Nanobody variants against a bacterial HTH gntR-type domain-containing protein

Target, a bacterial HTH gntR-type domain-containing protein: MLNKTLVPQSVAREIQTMIQTGQLKAGEKIPSQREFSQKFGISRASLREALLTLETLGLLKTEAGRGTFVAGSGDRNQANHMAPWRYSDSYSAFDVFQTRILLEGEIARLSAGRLTQLQLENMEAATRVMEQSWDNQDLLANVEADLQFHKTIVSACSNAMLKALYQTVRDQLTETQRQPIPITDPERMTHSIAEHRRIIAALRANDAQAARSEMEAHIRNTARCAGLSP

Starting nanobody, numbered sequentially along the chain: EVQLVESGGGLVQPGRSLTLSCAASGFSVSTYNVGWYRQAPGKQRELVAAIFGESTAYADSVKGRFTISRDNAKNSIYLQMNSLRPEDTALYYCAATNRATGEEYWGQGTQVTVSS

Modelled complex:
Amino acid sequence: MLNKTLVPQSVAREIQTMIQTGQLKAGEKIPSQREFSQKFGISRASLREALLTLETLGLLKTEAGRGTFVAGSGDRNQANHMAPWRYSDSYSAFDVFQTRILLEGEIARLSAGRLTQLQLENMEAATRVMEQSWDNQDLLANVEADLQFHKTIVSACSNAMLKALYQTVRDQLTETQRQPIPITDPERMTHSIAEHRRIIAALRANDAQAARSEMEAHIRNTARCAGLSP
Amino acid sequence: EVQLVESGGGLVQPGRSLTLSCAASGFSVSTYNVGWYRQAPGKQRELVAAIFGESTAYADSVKGRFTISRDNAKNSIYLQMNSLRPEDTALYYCAATNRATGEEYWGQGTQVTVSS
Repeated sequence: MLNKTLVPQSVAREIQTMIQTGQLKAGEKIPSQREFSQKFGISRASLREALLTLETLGLLKTEAGRGTFVAGSGDRNQANHMAPWRYSDSYSAFDVFQTRILLEGEIARLSAGRLTQLQLENMEAATRVMEQSWDNQDLLANVEADLQFHKTIVSACSNAMLKALYQTVRDQLTETQRQPIPITDPERMTHSIAEHRRIIAALRANDAQAARSEMEAHIRNTARCAGLSP
Repeated sequence: EVQLVESGGGLVQPGRSLTLSCAASGFSVSTYNVGWYRQAPGKQRELVAAIFGESTAYADSVKGRFTISRDNAKNSIYLQMNSLRPEDTALYYCAATNRATGEEYWGQGTQVTVSS
């Protein structure tokens, strides 16, 4: 029971591998959700979640009335190639980035001095995974590591009400972390890695103001790669 | 009850190999972020290798020489340490973090000494 949380992610990883090895070629229409759910032995809901994740990452694209296709490398590298924003009916990406700056900056400030040694080392490990996964074109691992980095900071926040507020909107906030920003600007990933290391350094030093400032700058720089100035 | 028990440490000559083992109980290693950490005398504890989901990370000083692995059936994690150097001398710890809750568990450590 407790180990089933990774089934959609395992399916997403298998499909990413099929694309990387050429079993599914660029421009190819992928099998129907019914066919894929039978192949992997999972619910259609779990498969839909895996396919949505891959589409958000820019590995798949859906054309209304025509189906879902493997994205070409040009599709992922072009500035106008954008994954569907899952929450566009509720909030703009701009609003979400503004909220991230406000909440995650203050959360970083309040977490300074409260992270355990293992939490700090886990953030370093996540940063290394981000770097290595980018070099290997493993976008799933890259996003997972980024999410884990930020989750560790939130877990150390001293304000329980702020943590609860963050959890209430977590899915909306983390969707901006799934955007294909590394795909549209290769230099952005190098800069993002350096920004993560500066956040870690501020937290290790118990420098609450630096932790806030580095987190806010990191989120603003991410937004700028998406053409936004929150 | 969560426990992590390291074994396999000892005295080895430079250039030799050693395998560390960490037996976990009270949780499934497949649902945790797990890793090996070390602390040399007079230094801070540092990452050696970690498994995050299905991805691995290594400290620069051990990349290419050490390999972390996980055996879900035996509920264990391993560190294969090749081409050992005196600088690898340290107390080695296994650690695990629950991905959902952030709860942390540490083993007691196993000593590795690389010396002529």

All structures and effects on binding here were computed predictions, not measurements.

1. R99Q changed CDR3 of the starting nanobody, which served as the template, meaning the best design so far. R99 made a backbone hydrogen bond to target K151. The variant was predicted to bind worse and was dropped. Q99 only grazed target Q148, K151 and S155, while binder S55 picked up a hydrogen bond to target E144. That distant gain apparently did not make up for the looser CDR3 contact.

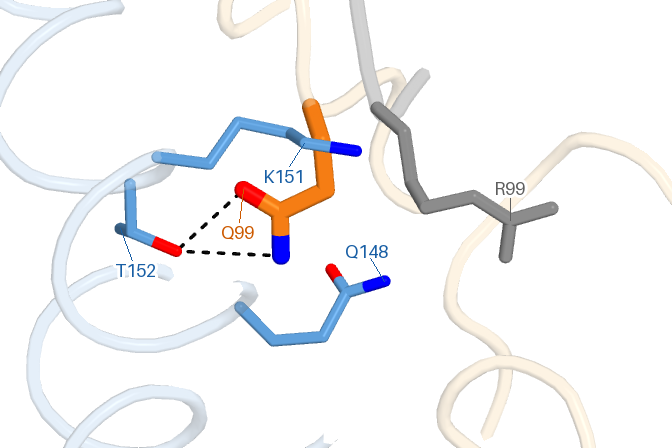
R99Q near target Q148, K151 and T152, with the old binder laid onto the new pose, the old side chain gray, the new one orange and target residues blue. Dashes in these pictures mark polar contacts in a single prediction; some don't hold up in repeat predictions, and the text doesn't count them.

2. F52N replaced a CDR2 phenylalanine that lay against target N122, A125, A126 and Q148. With this mutation, the modelled complex was much weaker, so F52 stayed. The variant could not be placed on the target with confidence. The two target alanines offer a nonpolar surface, and a polar amide probably gained too little there to repay the cost of shedding its water.

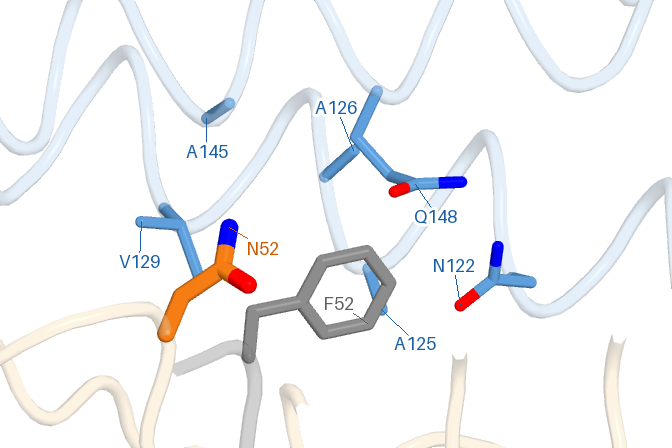
F52N with target N122, A125, A126, V129, A145 and Q148.

3. T97L replaced a CDR3 threonine that hydrogen-bonded to target N122. The predicted outcome was a gain of affinity, and this variant became the template. L97 packed against target L118, Q119 and N122, and binder N33 in CDR1 now hydrogen-bonded to that same N122. The likely benefit was that leucine covered more of the helix while the target asparagine still had polar partners.

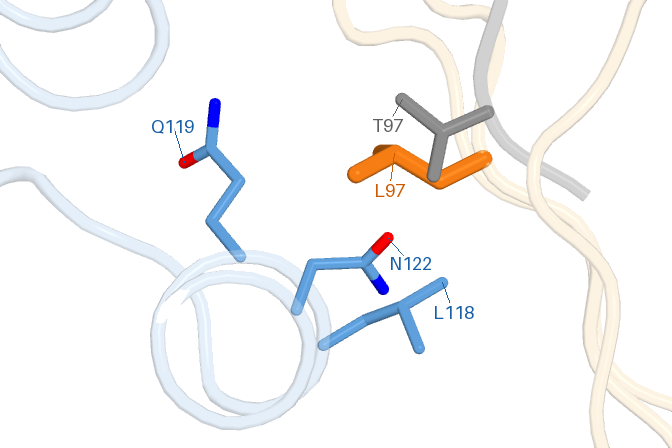
T97L with target L118, Q119 and N122.

4. S55G removed the side chain of a CDR2 serine that rested on target V129. This variant was dropped, as it was expected to bind less well than the T97L template. G55 made only glancing contact with target V129 and A141. Glycine leaves little to pack and gives a loop more freedom, and either effect could have contributed.

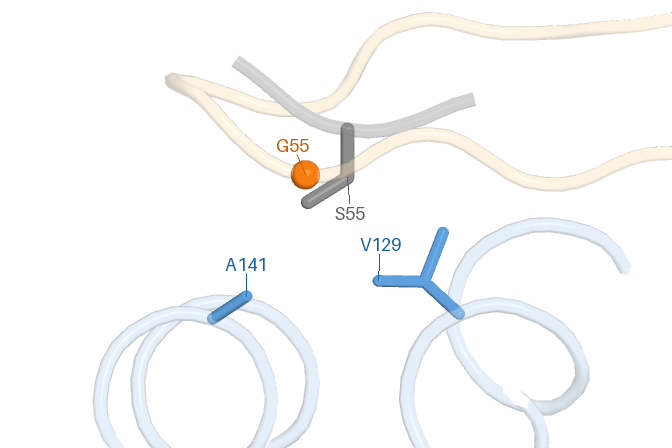
S55G beside target V129 and A141.

5. A59W put tryptophan at a CDR2 position where alanine just reached target R128. Once it was introduced, the predicted complex was weaker, and A59 was retained. W59 did pack against target R128, and aromatic rings often pair well with arginine, so the contacts did not explain the loss. The bulky ring may have been awkward to accommodate at this edge of the interface.

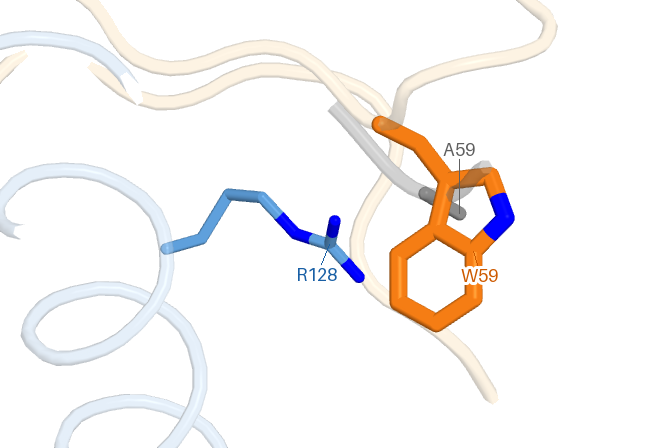
A59W beside target R128.

6. L97A shortened the CDR3 leucine that covered target L118, Q119 and N122. The computed result was a loss of affinity, and the template kept L97. A97 hardly reached target L118 and N122, and the hydrogen bond from binder N33 to target N122 disappeared. This suggested that leucine's length mattered both for its own packing and for holding the neighboring polar contact in place.

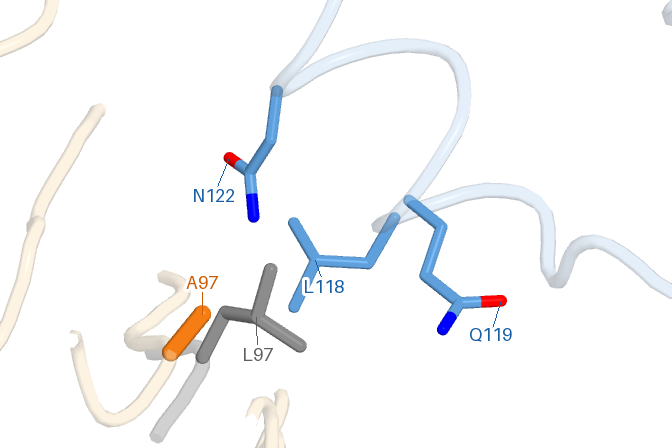
L97A with target L118, Q119 and N122.

7. E104M replaced a CDR3 glutamate that hydrogen-bonded to target T116, a loop residue, and packed against both it and target L118. The variant was predicted to bind far worse and was discarded. No reliable binding pose emerged, so there were no new contacts to interpret. Methionine has a similar reach but is a poor hydrogen-bond acceptor, which pointed to the carboxylate as the important part.

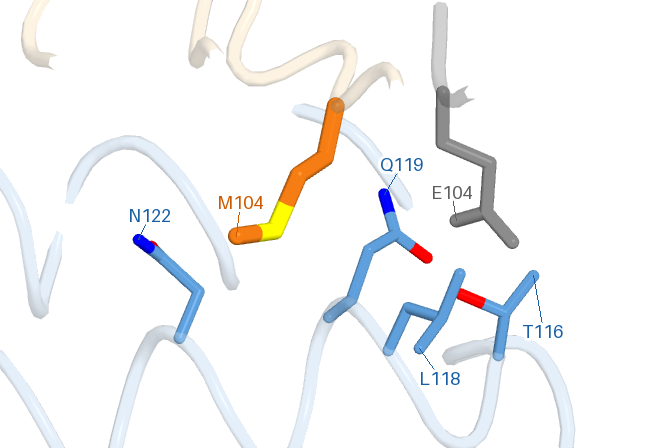
E104M with target T116, L118, Q119 and N122.

8. F52L changed the CDR2 phenylalanine, which in the current template touched target A126, A145 and Q148. With leucine in its place, the modelled complex was tighter, and the template became T97L+F52L. L52 sat on target A125 and A126. A compact aliphatic side chain probably fitted this alanine pair better than a rigid ring, while keeping the nonpolar character that asparagine lacked. It touched fewer target residues, so fit seemed to matter more than coverage.

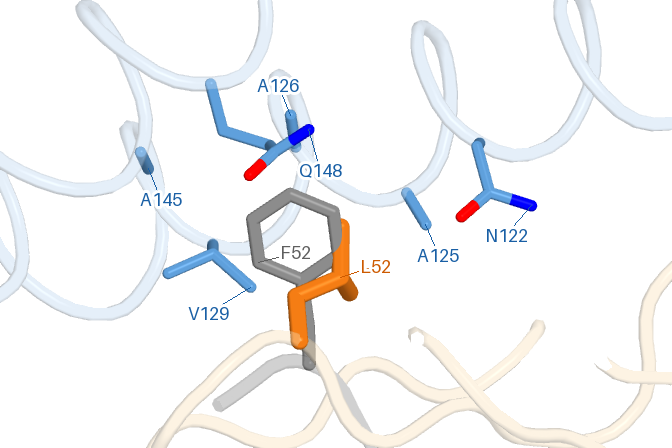
F52L with target N122, A125, A126, V129, A145 and Q148.

9. A100Y enlarged a CDR3 alanine that lay at the limit of contact with target K151 and S155. The prediction was essentially no change in affinity, and the mutation was not carried forward. Y100 merely brushed target K151. The ring presumably found no surface to settle against, so its extra size bought nothing.

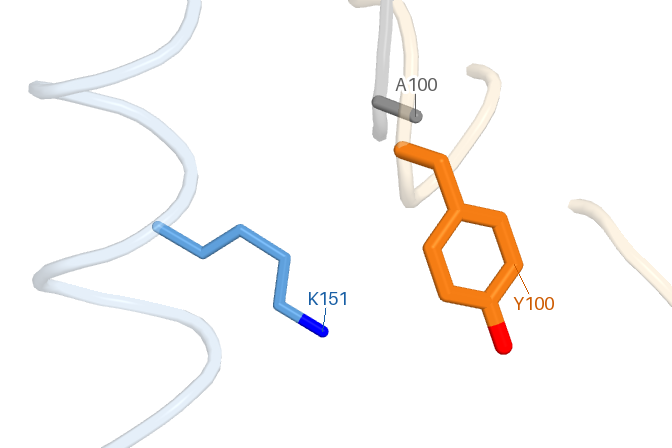
A100Y beside target K151.

10. L97P put proline in place of the CDR3 leucine lying across target L118, Q119 and N122. The variant was rejected, with much poorer predicted binding. P97 kept only the contact with target L118. Binder N33 lost its hydrogen bond to target N122, and binder R99 came off target Q148, although framework L47 gained packing on target A125. Proline is short, lacks a backbone NH and restricts the chain, so it may have disturbed CDR3 as well as covering less of the helix.

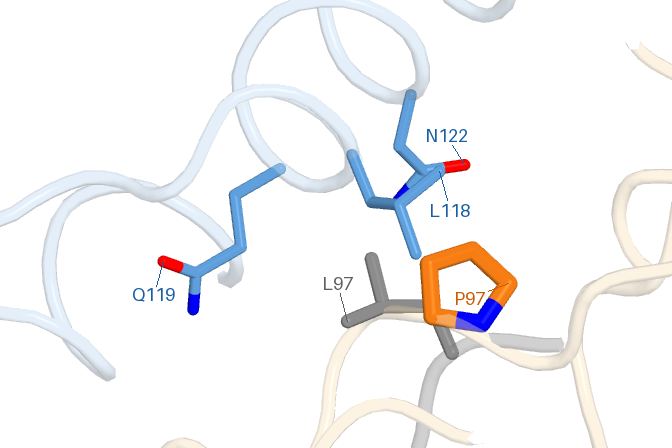
L97P with target L118, Q119 and N122.

11. E54Y replaced a CDR2 glutamate that, in this template, only skimmed target R13. When tyrosine was introduced, the computed complex was about as tight as before, so E54 stayed. Y54 packed against target R13 and hydrogen-bonded to target S10. The contacts alone did not explain the tie, but the new interactions may have been offset by losing the attraction between glutamate and arginine.

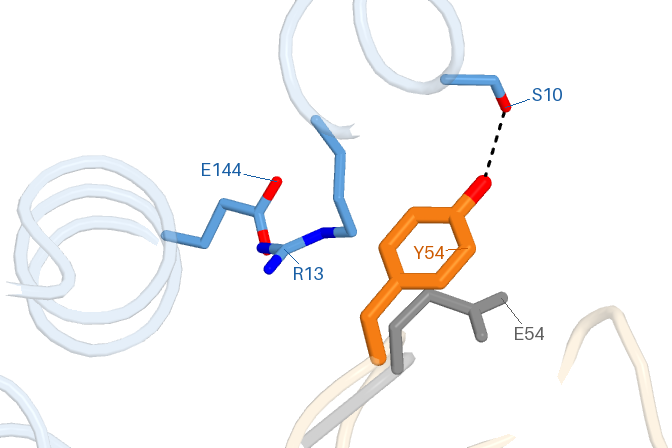
E54Y with target S10, R13 and E144.

12. A100T placed a small, branched, polar residue where the CDR3 alanine grazed target K151 and S155. Predicted affinity was about the same, and the template stood. T100 made the same marginal contacts with the same two residues. Together with the tyrosine result, this suggested that position 100 sat too far out for its side chain to matter much.

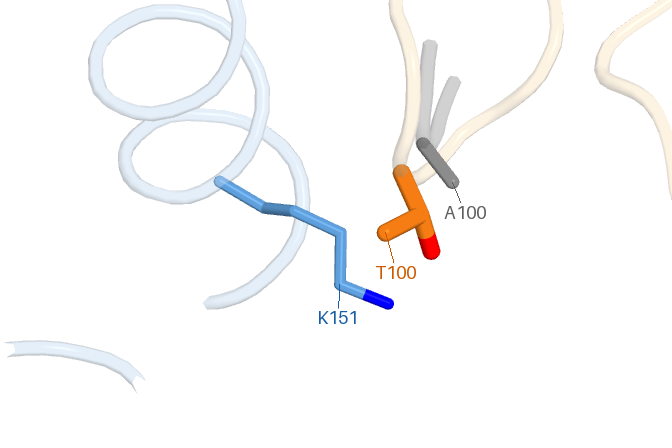
A100T beside target K151.

13. L97H exchanged the CDR3 leucine on target L118, Q119 and N122 for histidine. This variant was expected to bind far worse and was dropped. H97 packed only against target L118, and the hydrogen bond between binder N33 and target N122 was lost again, while binder L47 gained contact with target A125. Size alone was evidently not enough, as a flat, polar ring seemed unable to stand in for leucine's branched hydrocarbon.

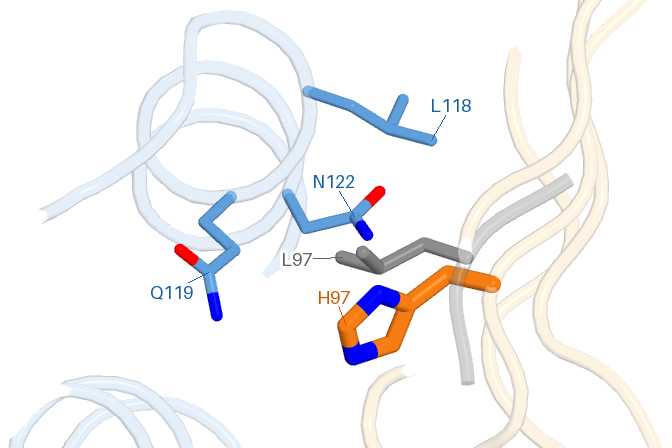
L97H with target L118, Q119 and N122.

14. S55M lengthened the CDR2 serine that leaned on target V129. With methionine there, the modelled complex was neither clearly tighter nor weaker, and S55 was kept. M55 spread over target V129, A141, E144 and A145, but the cost of ordering a long, flexible side chain may have cancelled the added packing. Given the glycine result, a small side chain appeared to be both useful and sufficient.

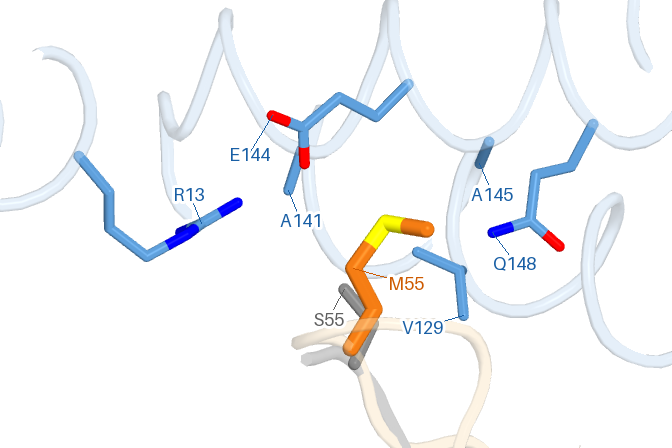
S55M with target R13, V129, A141, E144, A145 and Q148.

15. A59Q changed the CDR2 alanine that sat just within reach of target R128. The predicted outcome was no real change in affinity, so the template kept alanine. Q59 also made only faint contact with target R128. Flexible glutamine could probably turn toward solvent, which would explain why it was tolerated where the bulkier tryptophan was not.

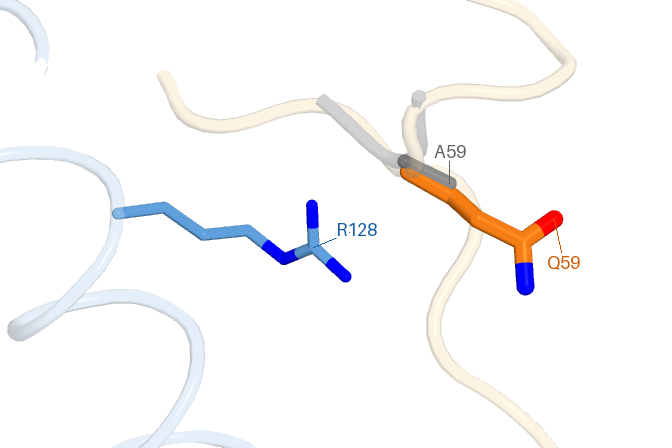
A59Q beside target R128.

16. R99V replaced the CDR3 arginine, which in this template rested against target Q148. The variant was a keeper, predicted to bind better, and the template became T97L+F52L+R99V. V99 packed against target K151 and T152 and made a backbone hydrogen bond to target S155. Removing a positive charge near a lysine was unlikely to be the whole reason, because R99Q had done that too and fared worse, albeit on an earlier template. More plausibly, the short, branched valine let the loop sit snugly on the helix.

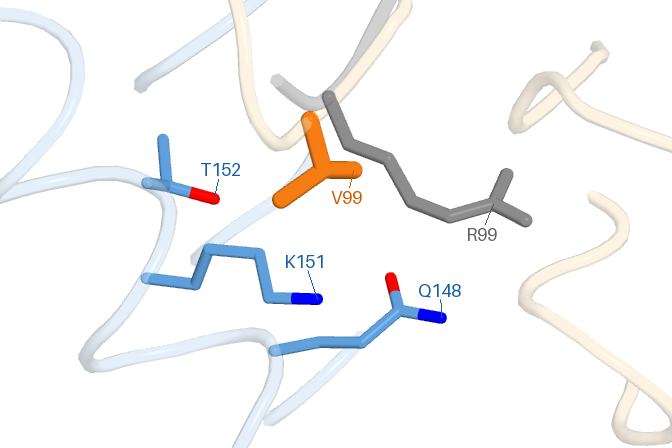
R99V with target Q148, K151 and T152.

17. E104R reversed the charge of the CDR3 glutamate that hydrogen-bonded to target T116 and lay against target T116 and L118. With arginine introduced, the predicted complex was much weaker, and E104 stayed. R104 found no consistent partner on the target, and framework Y37 lost its hydrogen bond to target N122. Arginine's side chain cannot replace a carboxylate as an acceptor, so, as with methionine, the likely cause was the loss of the anchor at target T116.

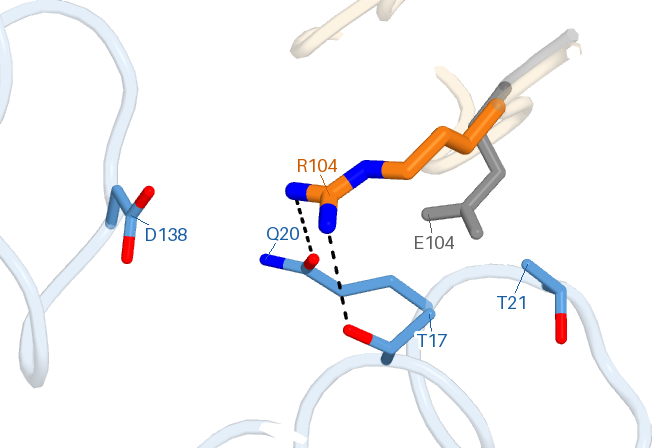
E104R with target T17, Q20, T21 and D138, the old binder laid onto the new pose.

The best design overall was F52L+T97L+R99V. It was predicted to bind far better than the starting nanobody, and its interface was modelled with confidence.

Final sequence: EVQLVESGGGLVQPGRSLTLSCAASGFSVSTYNVGWYRQAPGKQRELVAAILGESTAYADSVKGRFTISRDNAKNSIYLQMNSLRPEDTALYYCAALNVATGEEYWGQGTQVTVSS

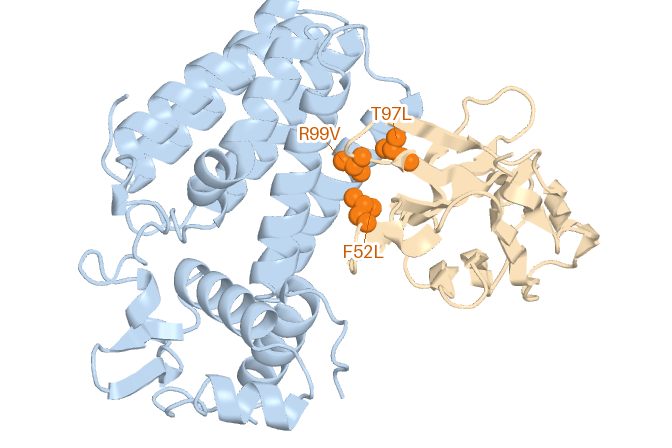
The whole final complex, with the target pale blue, the binder pale orange and the side chains that differ from the start shown as orange spheres.

For this target, the predictions favored modestly sized aliphatic side chains fitted against its helices. In the binder, that meant leucine at 97 across target L118, Q119 and N122, leucine at 52 on target A125 and A126, and valine at 99 on target K151 and T152. Binder Y37, A95 and W106 also surrounded target L118, and binder A57 lay on target A125, though none of these was varied.

Around that packing, the predictions favored keeping specific polar contacts. The clearest was binder E104 with target T116, since both replacements caused large predicted losses. In the final model, binder N33 and Y37 hydrogen-bonded to target N122, N33 also bonded to target Q148, and binder Y58 made a backbone hydrogen bond to target R128. At binder position 55, serine was enough to engage target V129.

The binder changes that the predictions argued against were asparagine at 52, glycine at 55, tryptophan at 59, a tiny residue, proline or a polar ring at 97, glutamine at 99, and loss of the carboxylate at 104. Larger side chains at 54, 55, 59 and 100 brought no predicted gain, even when they added contacts. Overall, a close nonpolar fit at 52, 97 and 99, with the hydrogen bonds to target T116 and N122 intact, was favored over extending the edges of the interface.